User: Which surface of the target, a phosphoribosyl-ATP pyrophosphohydrolase from unclassified Caudoviricetes, does this 63-residue minibinder cover?

Target: MINQDDIEAMRPRMPHEKVADFIVAFKGSLDPRLWISLIDEELAEYRAETFGTHNHLKELCDLLYVSTGLSLTVPEHIGMLMRDDEREKSLKQQGQVSRALEEGLQYYGEDVFMEAFARVHDSNMSKLDSNGNPILREDGKVMKGPNYKKPDLTDLLEKAA

Starting binder: MFFLLRRARNEEDFKKFFKEQRKEEVEFLRSKGYENAEKIVDEILGGVEKIYMIIIAYNGKNR

Computed backbone of the complex, before any changes:
Amino acid sequence: MINQDDIEAMRPRMPHEKVADFIVAFKGSLDPRLWISLIDEELAEYRAETFGTHNHLKELCDLLYVSTGLSLTVPEHIGMLMRDDEREKSLKQQGQVSRALEEGLQYYGEDVFMEAFARVHDSNMSKLDSNGNPILREDGKVMKGPNYKKPDLTDLLEKAA
Amino acid sequence: MFFLLRRARNEEDFKKFFKEQRKEEVEFLRSKGYENAEKIVDEILGGVEKIYMIIIAYNGKNR
Repeated sequence: MINQDDIEAMRPRMPHEKVADFIVAFKGSLDPRLWISLIDEELAEYRAETFGTHNHLKELCDLLYVSTGLSLTVPEHIGMLMRDDEREKSLKQQGQVSRALEEGLQYYGEDVFMEAFARVHDSNMSKLDSNGNPILREDGKVMKGPNYKKPDLTDLLEKAA
Repeated sequence: MFFLLRRARNEEDFKKFFKEQRKEEVEFLRSKGYENAEKIVDEILGGVEKIYMIIIAYNGKNR
């Protein structure tokens, strides 16, 4: 029988596991308000892109990435510490993200999206410098380092076309 | 907002955690006086459920 360690090593990692690896590696912010603002930015960028383009698929992946990041940086009970108006706004934001993800998944298909997400994750992990250190903006946003590699989604878009 | 959902490892876990998350958000909106709290939460979180169910199914299919 395959033991539990072998099973964990063989299975694909879930999106939340990948984003958690990113946050740990980059000492990412635990401030949910930063993540809320990043989600607003990604929603705007996603809406500005045309379906079927490299940038649109990338921004769709970024939406899942940052929305997952918010959920990982807020402890189970910290939602009770947010002001009521902030929590109400966050609920509306979640609806907008979910609608965008549903639309994009319908357009691209699950296989294309999940592979694109994995490549976007690898690209995000390449933001570390040569010594394994993150480069952080004053507000805690992770910046691109000298070894950063853009995701290449070209072959995936040919399949979806 | 997806606090309980990040624990999901399979479809059964997700359905359990989604029900708990839904309950908390409904209770929150009811506490603010929303008479239609369940409808509001279902419209917002219904998409979340669809997305996570797709992701879970995909990971099981491509094991």

Reply: A mostly helical one. The binder's first helix covers target Asp84 to Leu91, its second runs from there to target Met114 and touches Met14 and Pro15, and its N-terminal loop lies near target Ser71. All structures and binding outcomes here are computed, not measured. Each variant is compared with the incumbent, the best design so far.

User: Binder Ile44, in the second helix, rests against target Leu91, Gln94 and Gly95. What happens to binding with Ile44Ala?

Reply: It probably improves greatly, and this variant becomes the incumbent. Ala44 keeps target Leu91 and Gln94 and adds a backbone hydrogen bond to Ser98. The binder shifts, its Tyr34 gaining a hydrogen bond to target Glu88 and its Tyr58 leaving the patch around target Glu110. A methyl group may let the helices sit closer.

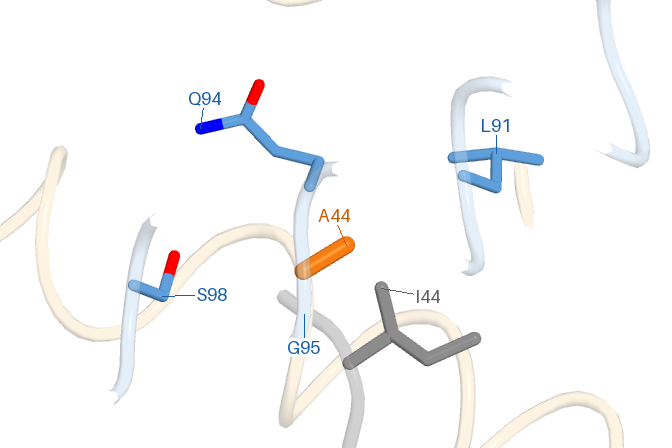
Ile44Ala beside target Leu91, Gln94, Gly95 and Ser98, with the old side chain gray, the new one orange and target residues blue. Here and below, any dashes link polar atoms that lie close in one sampled model; the text goes by what most predictions agree on, which may be fewer bonds.

User: Binder Phe3, in the loop, touches target Val74, and Phe28, in the first helix, covers target Asp84, Arg87, Glu88 and Leu91. Would you expect Phe3Tyr/Phe28Arg to destabilise the complex?

Reply: Yes, likely severely. No reliable pose emerges. Losing the ring at 28 may cost packing, but neither replacement is isolated.

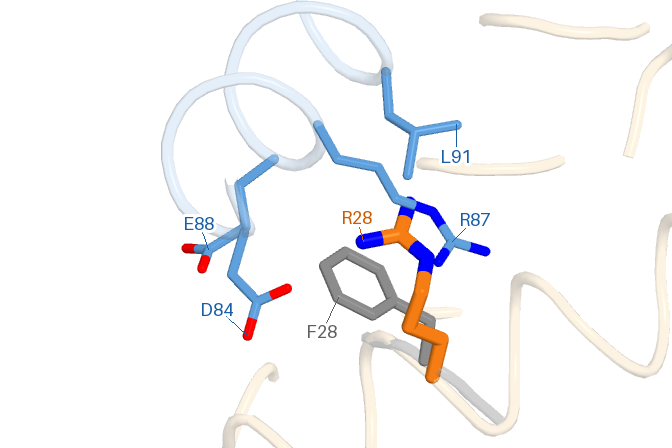
Phe28Arg laid onto the earlier pose, near target Asp84, Arg87, Glu88 and Leu91.

User: Binder Ala44 meets target Leu91, Gln94 and Ser98. After Ala44Ser, how well does it bind?

Reply: Probably far less well, and its placement becomes uncertain. Serine is small too, so the cost may lie in burying a polar hydroxyl.

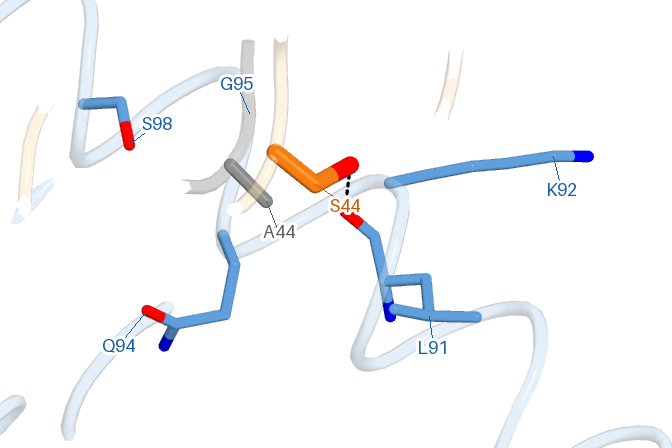
Ala44Ser beside target Leu91, Gln94, Gly95 and Ser98.

User: Binder Leu5, in the loop, has no steady partner, while Tyr58, in the second helix, now touches target Pro12. What happens to binding in the Leu5Val/Tyr58Arg variant?

Reply: It likely goes up, and both replacements are kept. Arg58 forms salt bridges with target Glu110 and Asp111, while Val5 makes no lasting contact. Matching that acidic patch is a plausible cause, though the replacements came together and contacts also appear elsewhere, including binder Arg9 with target Glu8.

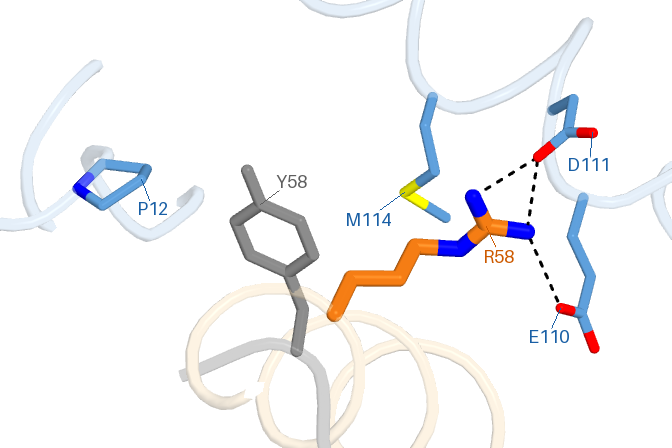
Tyr58Arg with target Pro12, Glu110, Asp111 and Met114.

User: Binder Phe3 now only grazes target Ser71 and Val74. How would you sort Phe3Glu: stronger binder, weaker binder or no change?

Reply: Weaker, by prediction. Glu3 finds no steady partner, and binder Met1 and Phe2 lose contacts. A charge here may unsettle the loop.

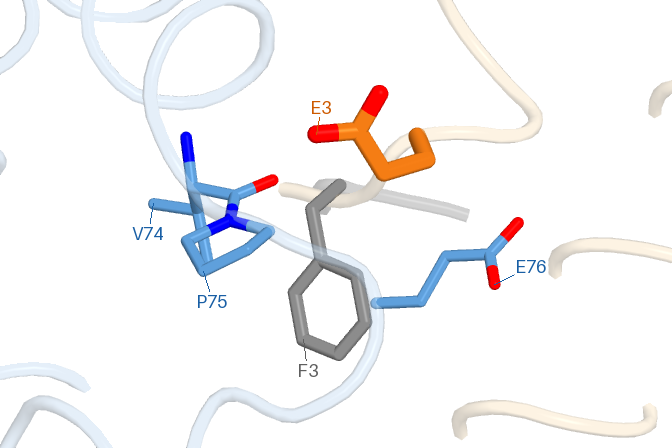
Phe3Glu near target Val74, Pro75 and Glu76, with the old binder laid onto the new pose.

User: Binder Glu25, in the first helix, pairs with target Arg87 and touches Leu91; Asn59, in the second, brushes target Pro12 and Met14. Would Glu25Gln/Asn59Val be a stronger or weaker candidate?

Reply: Neither; predicted binding is about equal, so the incumbent stays. Gln25 hydrogen-bonds to target Arg87, and Val59 meets target Arg13. The salt bridge may be dispensable, unless the two replacements offset each other.

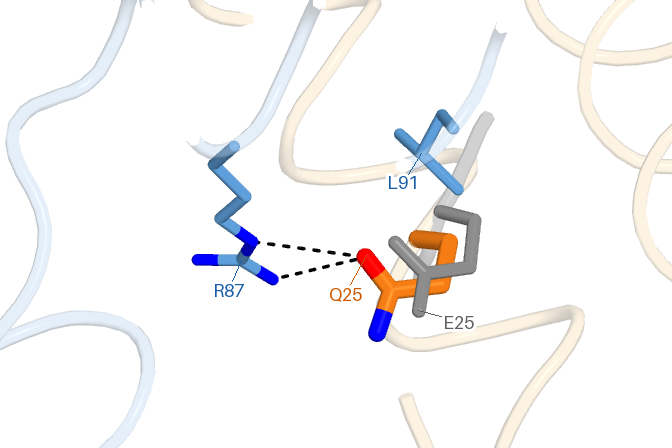
Glu25Gln with target Arg87 and Leu91.

User: Binder Ala44 sits against target Leu91 and Gln94, and Val48, a turn along, skims target Gln94 and Ser98. What happens to binding with Ala44His/Val48Ile?

Reply: It probably deteriorates sharply. His44 touches target Leu91 and Gly95, Ile48 makes only glancing contacts, and binder Glu43 loses its backbone hydrogen bond to target Ser98. The combined bulk may disturb how the helices fit.

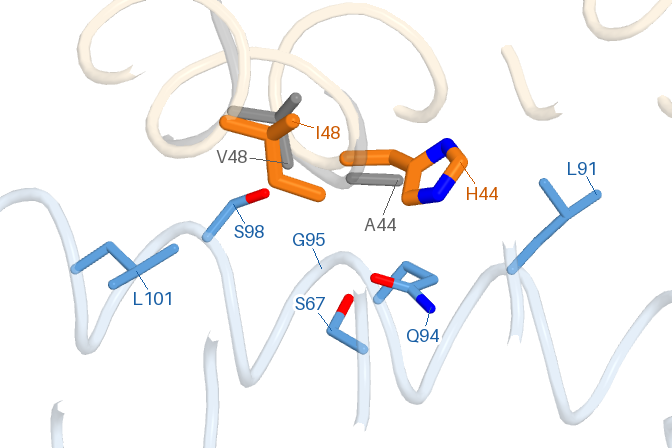
Ala44His/Val48Ile among target Leu91, Gly95, Ser98 and Leu101.

User: Binder Glu43, in the second helix, has that bond to target Ser98, and terminal Arg63 just reaches target Ile7. Would Glu43Ser/Arg63Met destabilise the complex?

Reply: Yes, it likely would. Ser43 keeps the bond and Met63 has no steady partner, so the contacts explain little.

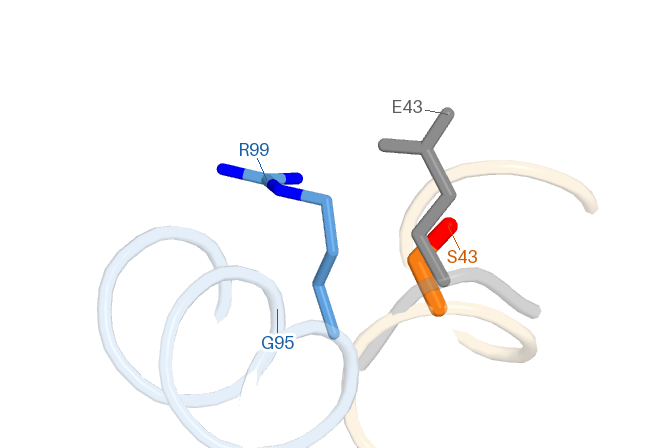
Glu43Ser near target Gly95 and Arg99.

User: Binder Arg9, in the loop, pairs with target Glu8, and Phe28 covers the patch around target Arg87. After Arg9Val/Phe28Asn, how well does it bind?

Reply: Probably much less well, with no dependable pose. A small polar side chain presumably cannot reproduce the ring's broad packing, although the lost salt bridge could also matter.

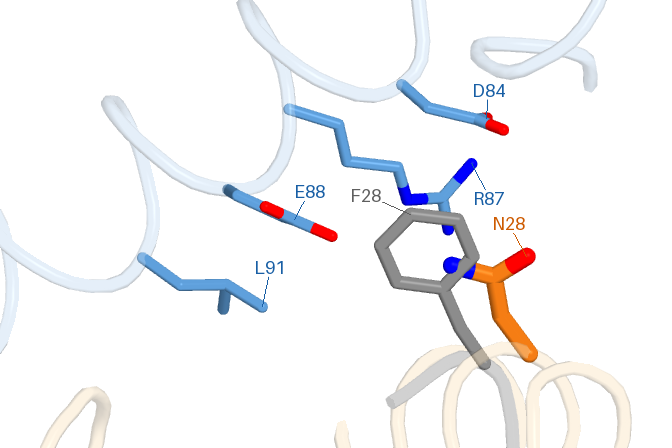
Phe28Asn with target Asp84, Arg87, Glu88 and Leu91.

User: Binder Ala44 contacts target Leu91 and Gln94, and nearby Gly47 has backbone hydrogen bonds to target Ser98 and Glu102. What happens to binding in the Ala44Leu/Gly47Met variant?

Reply: It likely falls steeply. The binder cannot be placed confidently, perhaps because larger side chains have no room where the helices meet.

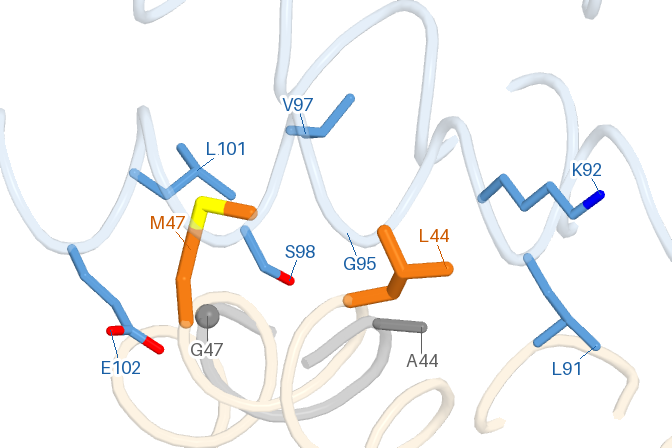
Ala44Leu/Gly47Met laid onto the earlier pose, near target Leu91, Gly95, Ser98 and Glu102.

User: Ala44Ile restores the binder's original residue opposite target Leu91 and Gln94. Stronger binder, weaker binder or no change?

Reply: Much weaker in the prediction, without a settled pose. This lone reversal supports the idea that a branched side chain crowds the site.

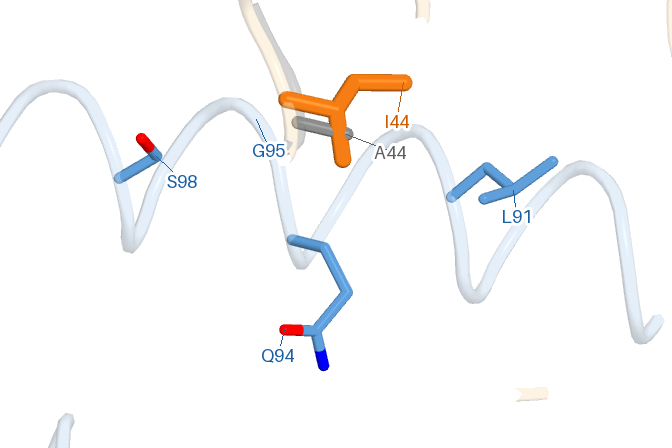
Ala44Ile beside target Leu91, Gln94, Gly95 and Ser98.

User: Binder Glu43 has only its backbone hydrogen bond to target Ser98. Would Glu43Tyr be a stronger or weaker candidate?

Reply: Weaker, the prediction suggests. Tyr43 keeps that bond, touches target Gly95 and hydrogen-bonds to Arg99, but binder Met1 and Ile51 lose contacts. Glutamate's charge may suit the vicinity of target Arg99, which would also fit the serine variant.

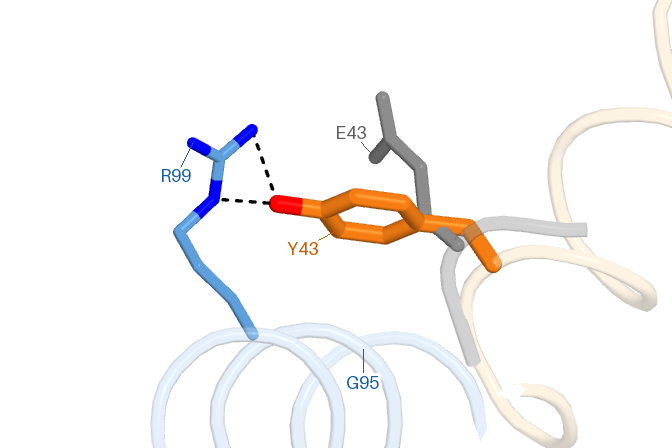
Glu43Tyr with target Gly95 and Arg99.

User: Binder Ala8, in the loop, lacks a steady partner, and Ile55, in the second helix, lies against target Met14, Pro15 and Met114. What happens to binding with Ala8Leu/Ile55Phe?

Reply: It probably improves, and both join the incumbent. Phe55 retains those partners and reaches target Phe113 and Phe117, plausibly filling a hydrophobic pocket more fully. Leu8 gains a backbone hydrogen bond to target His16, and binder Leu4 gains one to target Ser71, so either replacement could be responsible.

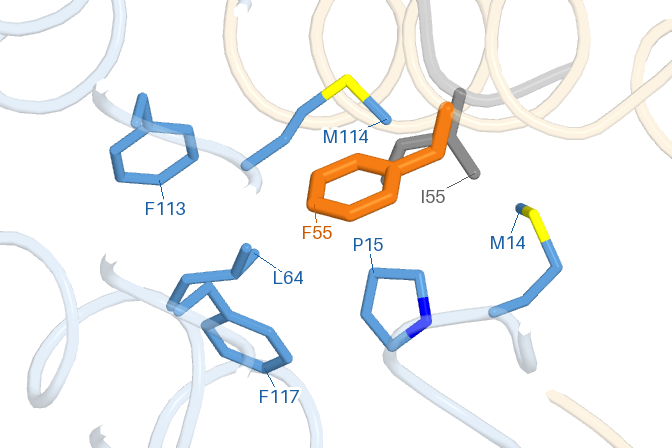
Ile55Phe among target Met14, Pro15, Phe113, Met114 and Phe117.

User: Binder Phe3 now lies along target Leu72 to Pro75, while Ala57, in the second helix, has no regular contact. Would you expect Phe3Met/Ala57Lys to destabilise the complex?

Reply: Yes, that is likely. Neither new residue holds the target, and binder Leu4 loses its bond to target Ser71. The ring may help seat the loop, though Lys57 could contribute to the decline.

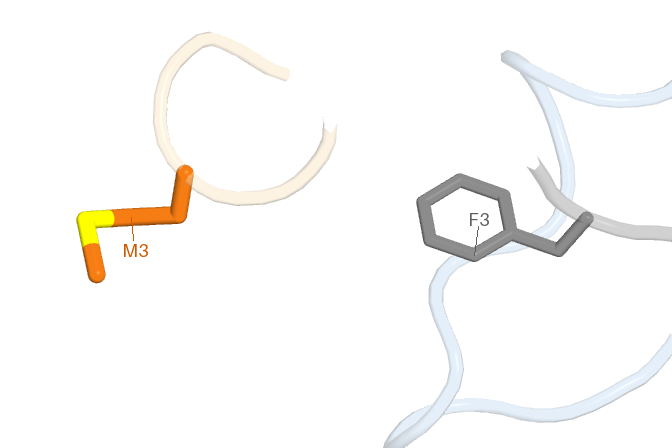
Phe3Met, with the old binder laid onto the new pose.

User: Binder Gly47 has a backbone hydrogen bond to target Ser98. After Gly47Lys, how well does it bind?

Reply: Probably far less well. Lys47 gains a salt bridge to target Glu102, but the backbone bond goes, as does packing by binder Phe3. Close approach seems to matter more here than a charge pair.

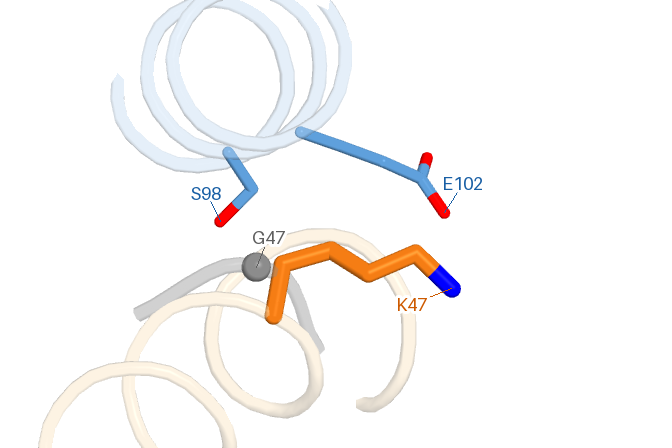
Gly47Lys with target Ser98 and Glu102.

User: Binder Leu29, in the first helix, touches target Leu91, and Leu45, in the second, grazes target Ser98. What happens to binding in the Leu29Glu/Leu45Val variant?

Reply: It likely drops a long way. Glu29 still touches target Leu91 but brings negative charge near Glu88, while Val45 remains marginal. Repulsion may contribute, as may valine's poorer fit to a helix.

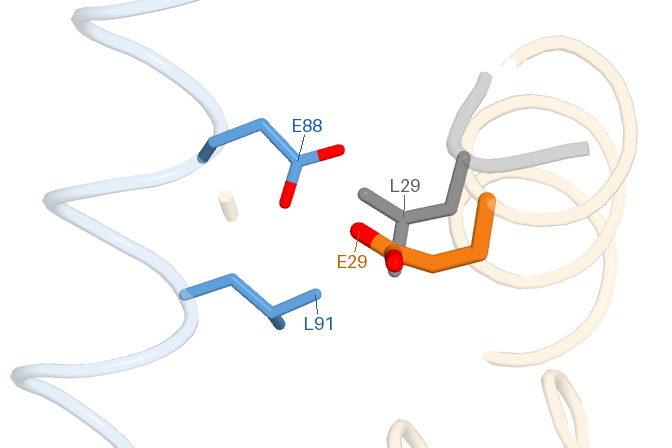
Leu29Glu with target Glu88 and Leu91.

User: Binder Met1 rests on target Leu70. Where does Met1Leu belong: stronger, weaker or unchanged?

Reply: Among the predicted weaker binders. Leu1 merely brushes target Ser71, and binder Phe2 and Phe3 lose contacts. Methionine's longer, flexible chain may reach this surface more easily.

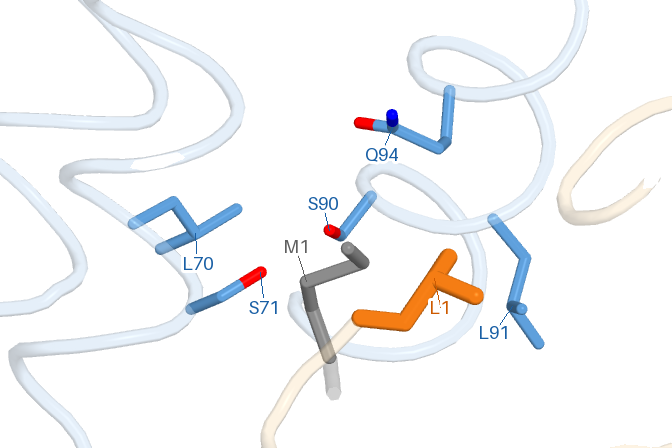
Met1Leu near target Leu70, Ser71 and Gln94.

User: Binder Glu25 pairs with target Arg87 and, like binder Leu29, touches target Leu91. Would Glu25Lys/Leu29Glu be a stronger or weaker candidate?

Reply: Weaker, as modelled. Both still touch target Leu91, but the salt bridge disappears. The new charges seem mismatched to target Arg87 and Glu88, though their effects cannot be separated.

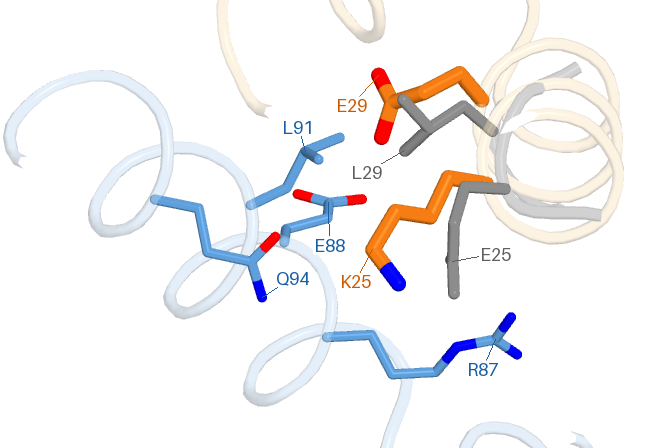
Glu25Lys/Leu29Glu with target Arg87, Glu88, Leu91 and Gln94.

User: Binder Ile51, in the second helix, nestles among target Leu64, Leu101, Leu105 and Phe113. What happens to binding with Ile51Val?

Reply: It probably stays level, and the incumbent remains. Valine keeps the same partners, so the pocket seems to tolerate a smaller hydrophobic group. Binder Phe2 and Phe3 lose contacts here too, so such losses alone need not explain a decline.

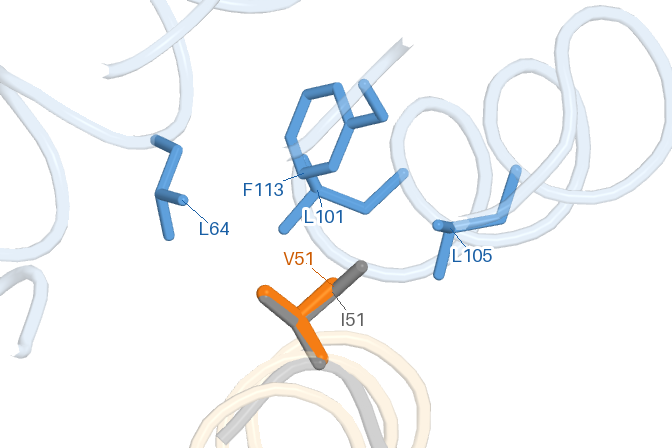
Ile51Val among target Leu64, Leu101, Leu105 and Phe113.

User: Which design comes out best overall?

Reply: The one carrying Leu5Val/Ala8Leu/Ile44Ala/Ile55Phe/Tyr58Arg. It has a confidently modelled interface and is predicted to bind far better than the start.

Final binder: MFFLVRRLRNEEDFKKFFKEQRKEEVEFLRSKGYENAEKIVDEALGGVEKIYMIFIARNGKNR

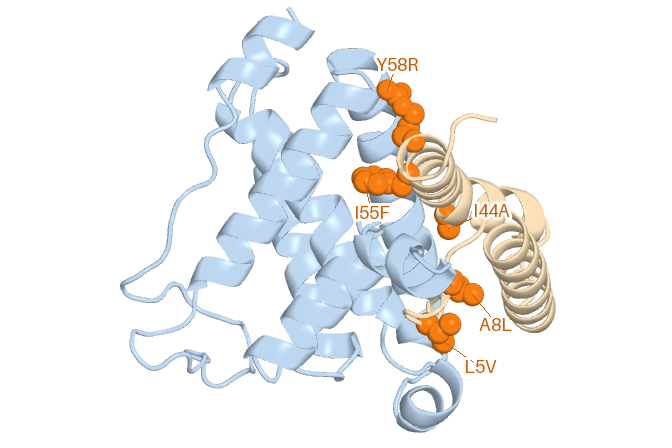
The final complex, target pale blue and binder pale orange, with side chains that differ from the start as orange spheres.

User: What does this target want from a binder?

Reply: The predictions favor, most clearly, tiny residues facing target Leu91 to Ser98: alanine at binder position 44 and glycine at 47. Farther along, they favor isoleucine or valine at 51 and, on evidence from paired replacements, phenylalanine at 55 for the hydrophobic pocket and arginine at 58 for target Glu110 and Asp111.

In the binder's first helix, they favor keeping Phe28 and Leu29 against target Leu91, with glutamate or glutamine at 25 for target Arg87, again judging from pairs. They also favor retaining binder Met1, Phe3 and Glu43. They disfavor bulk or a hydroxyl at 44, long side chains at 47, and negative charge at 3 or, less certainly, 29.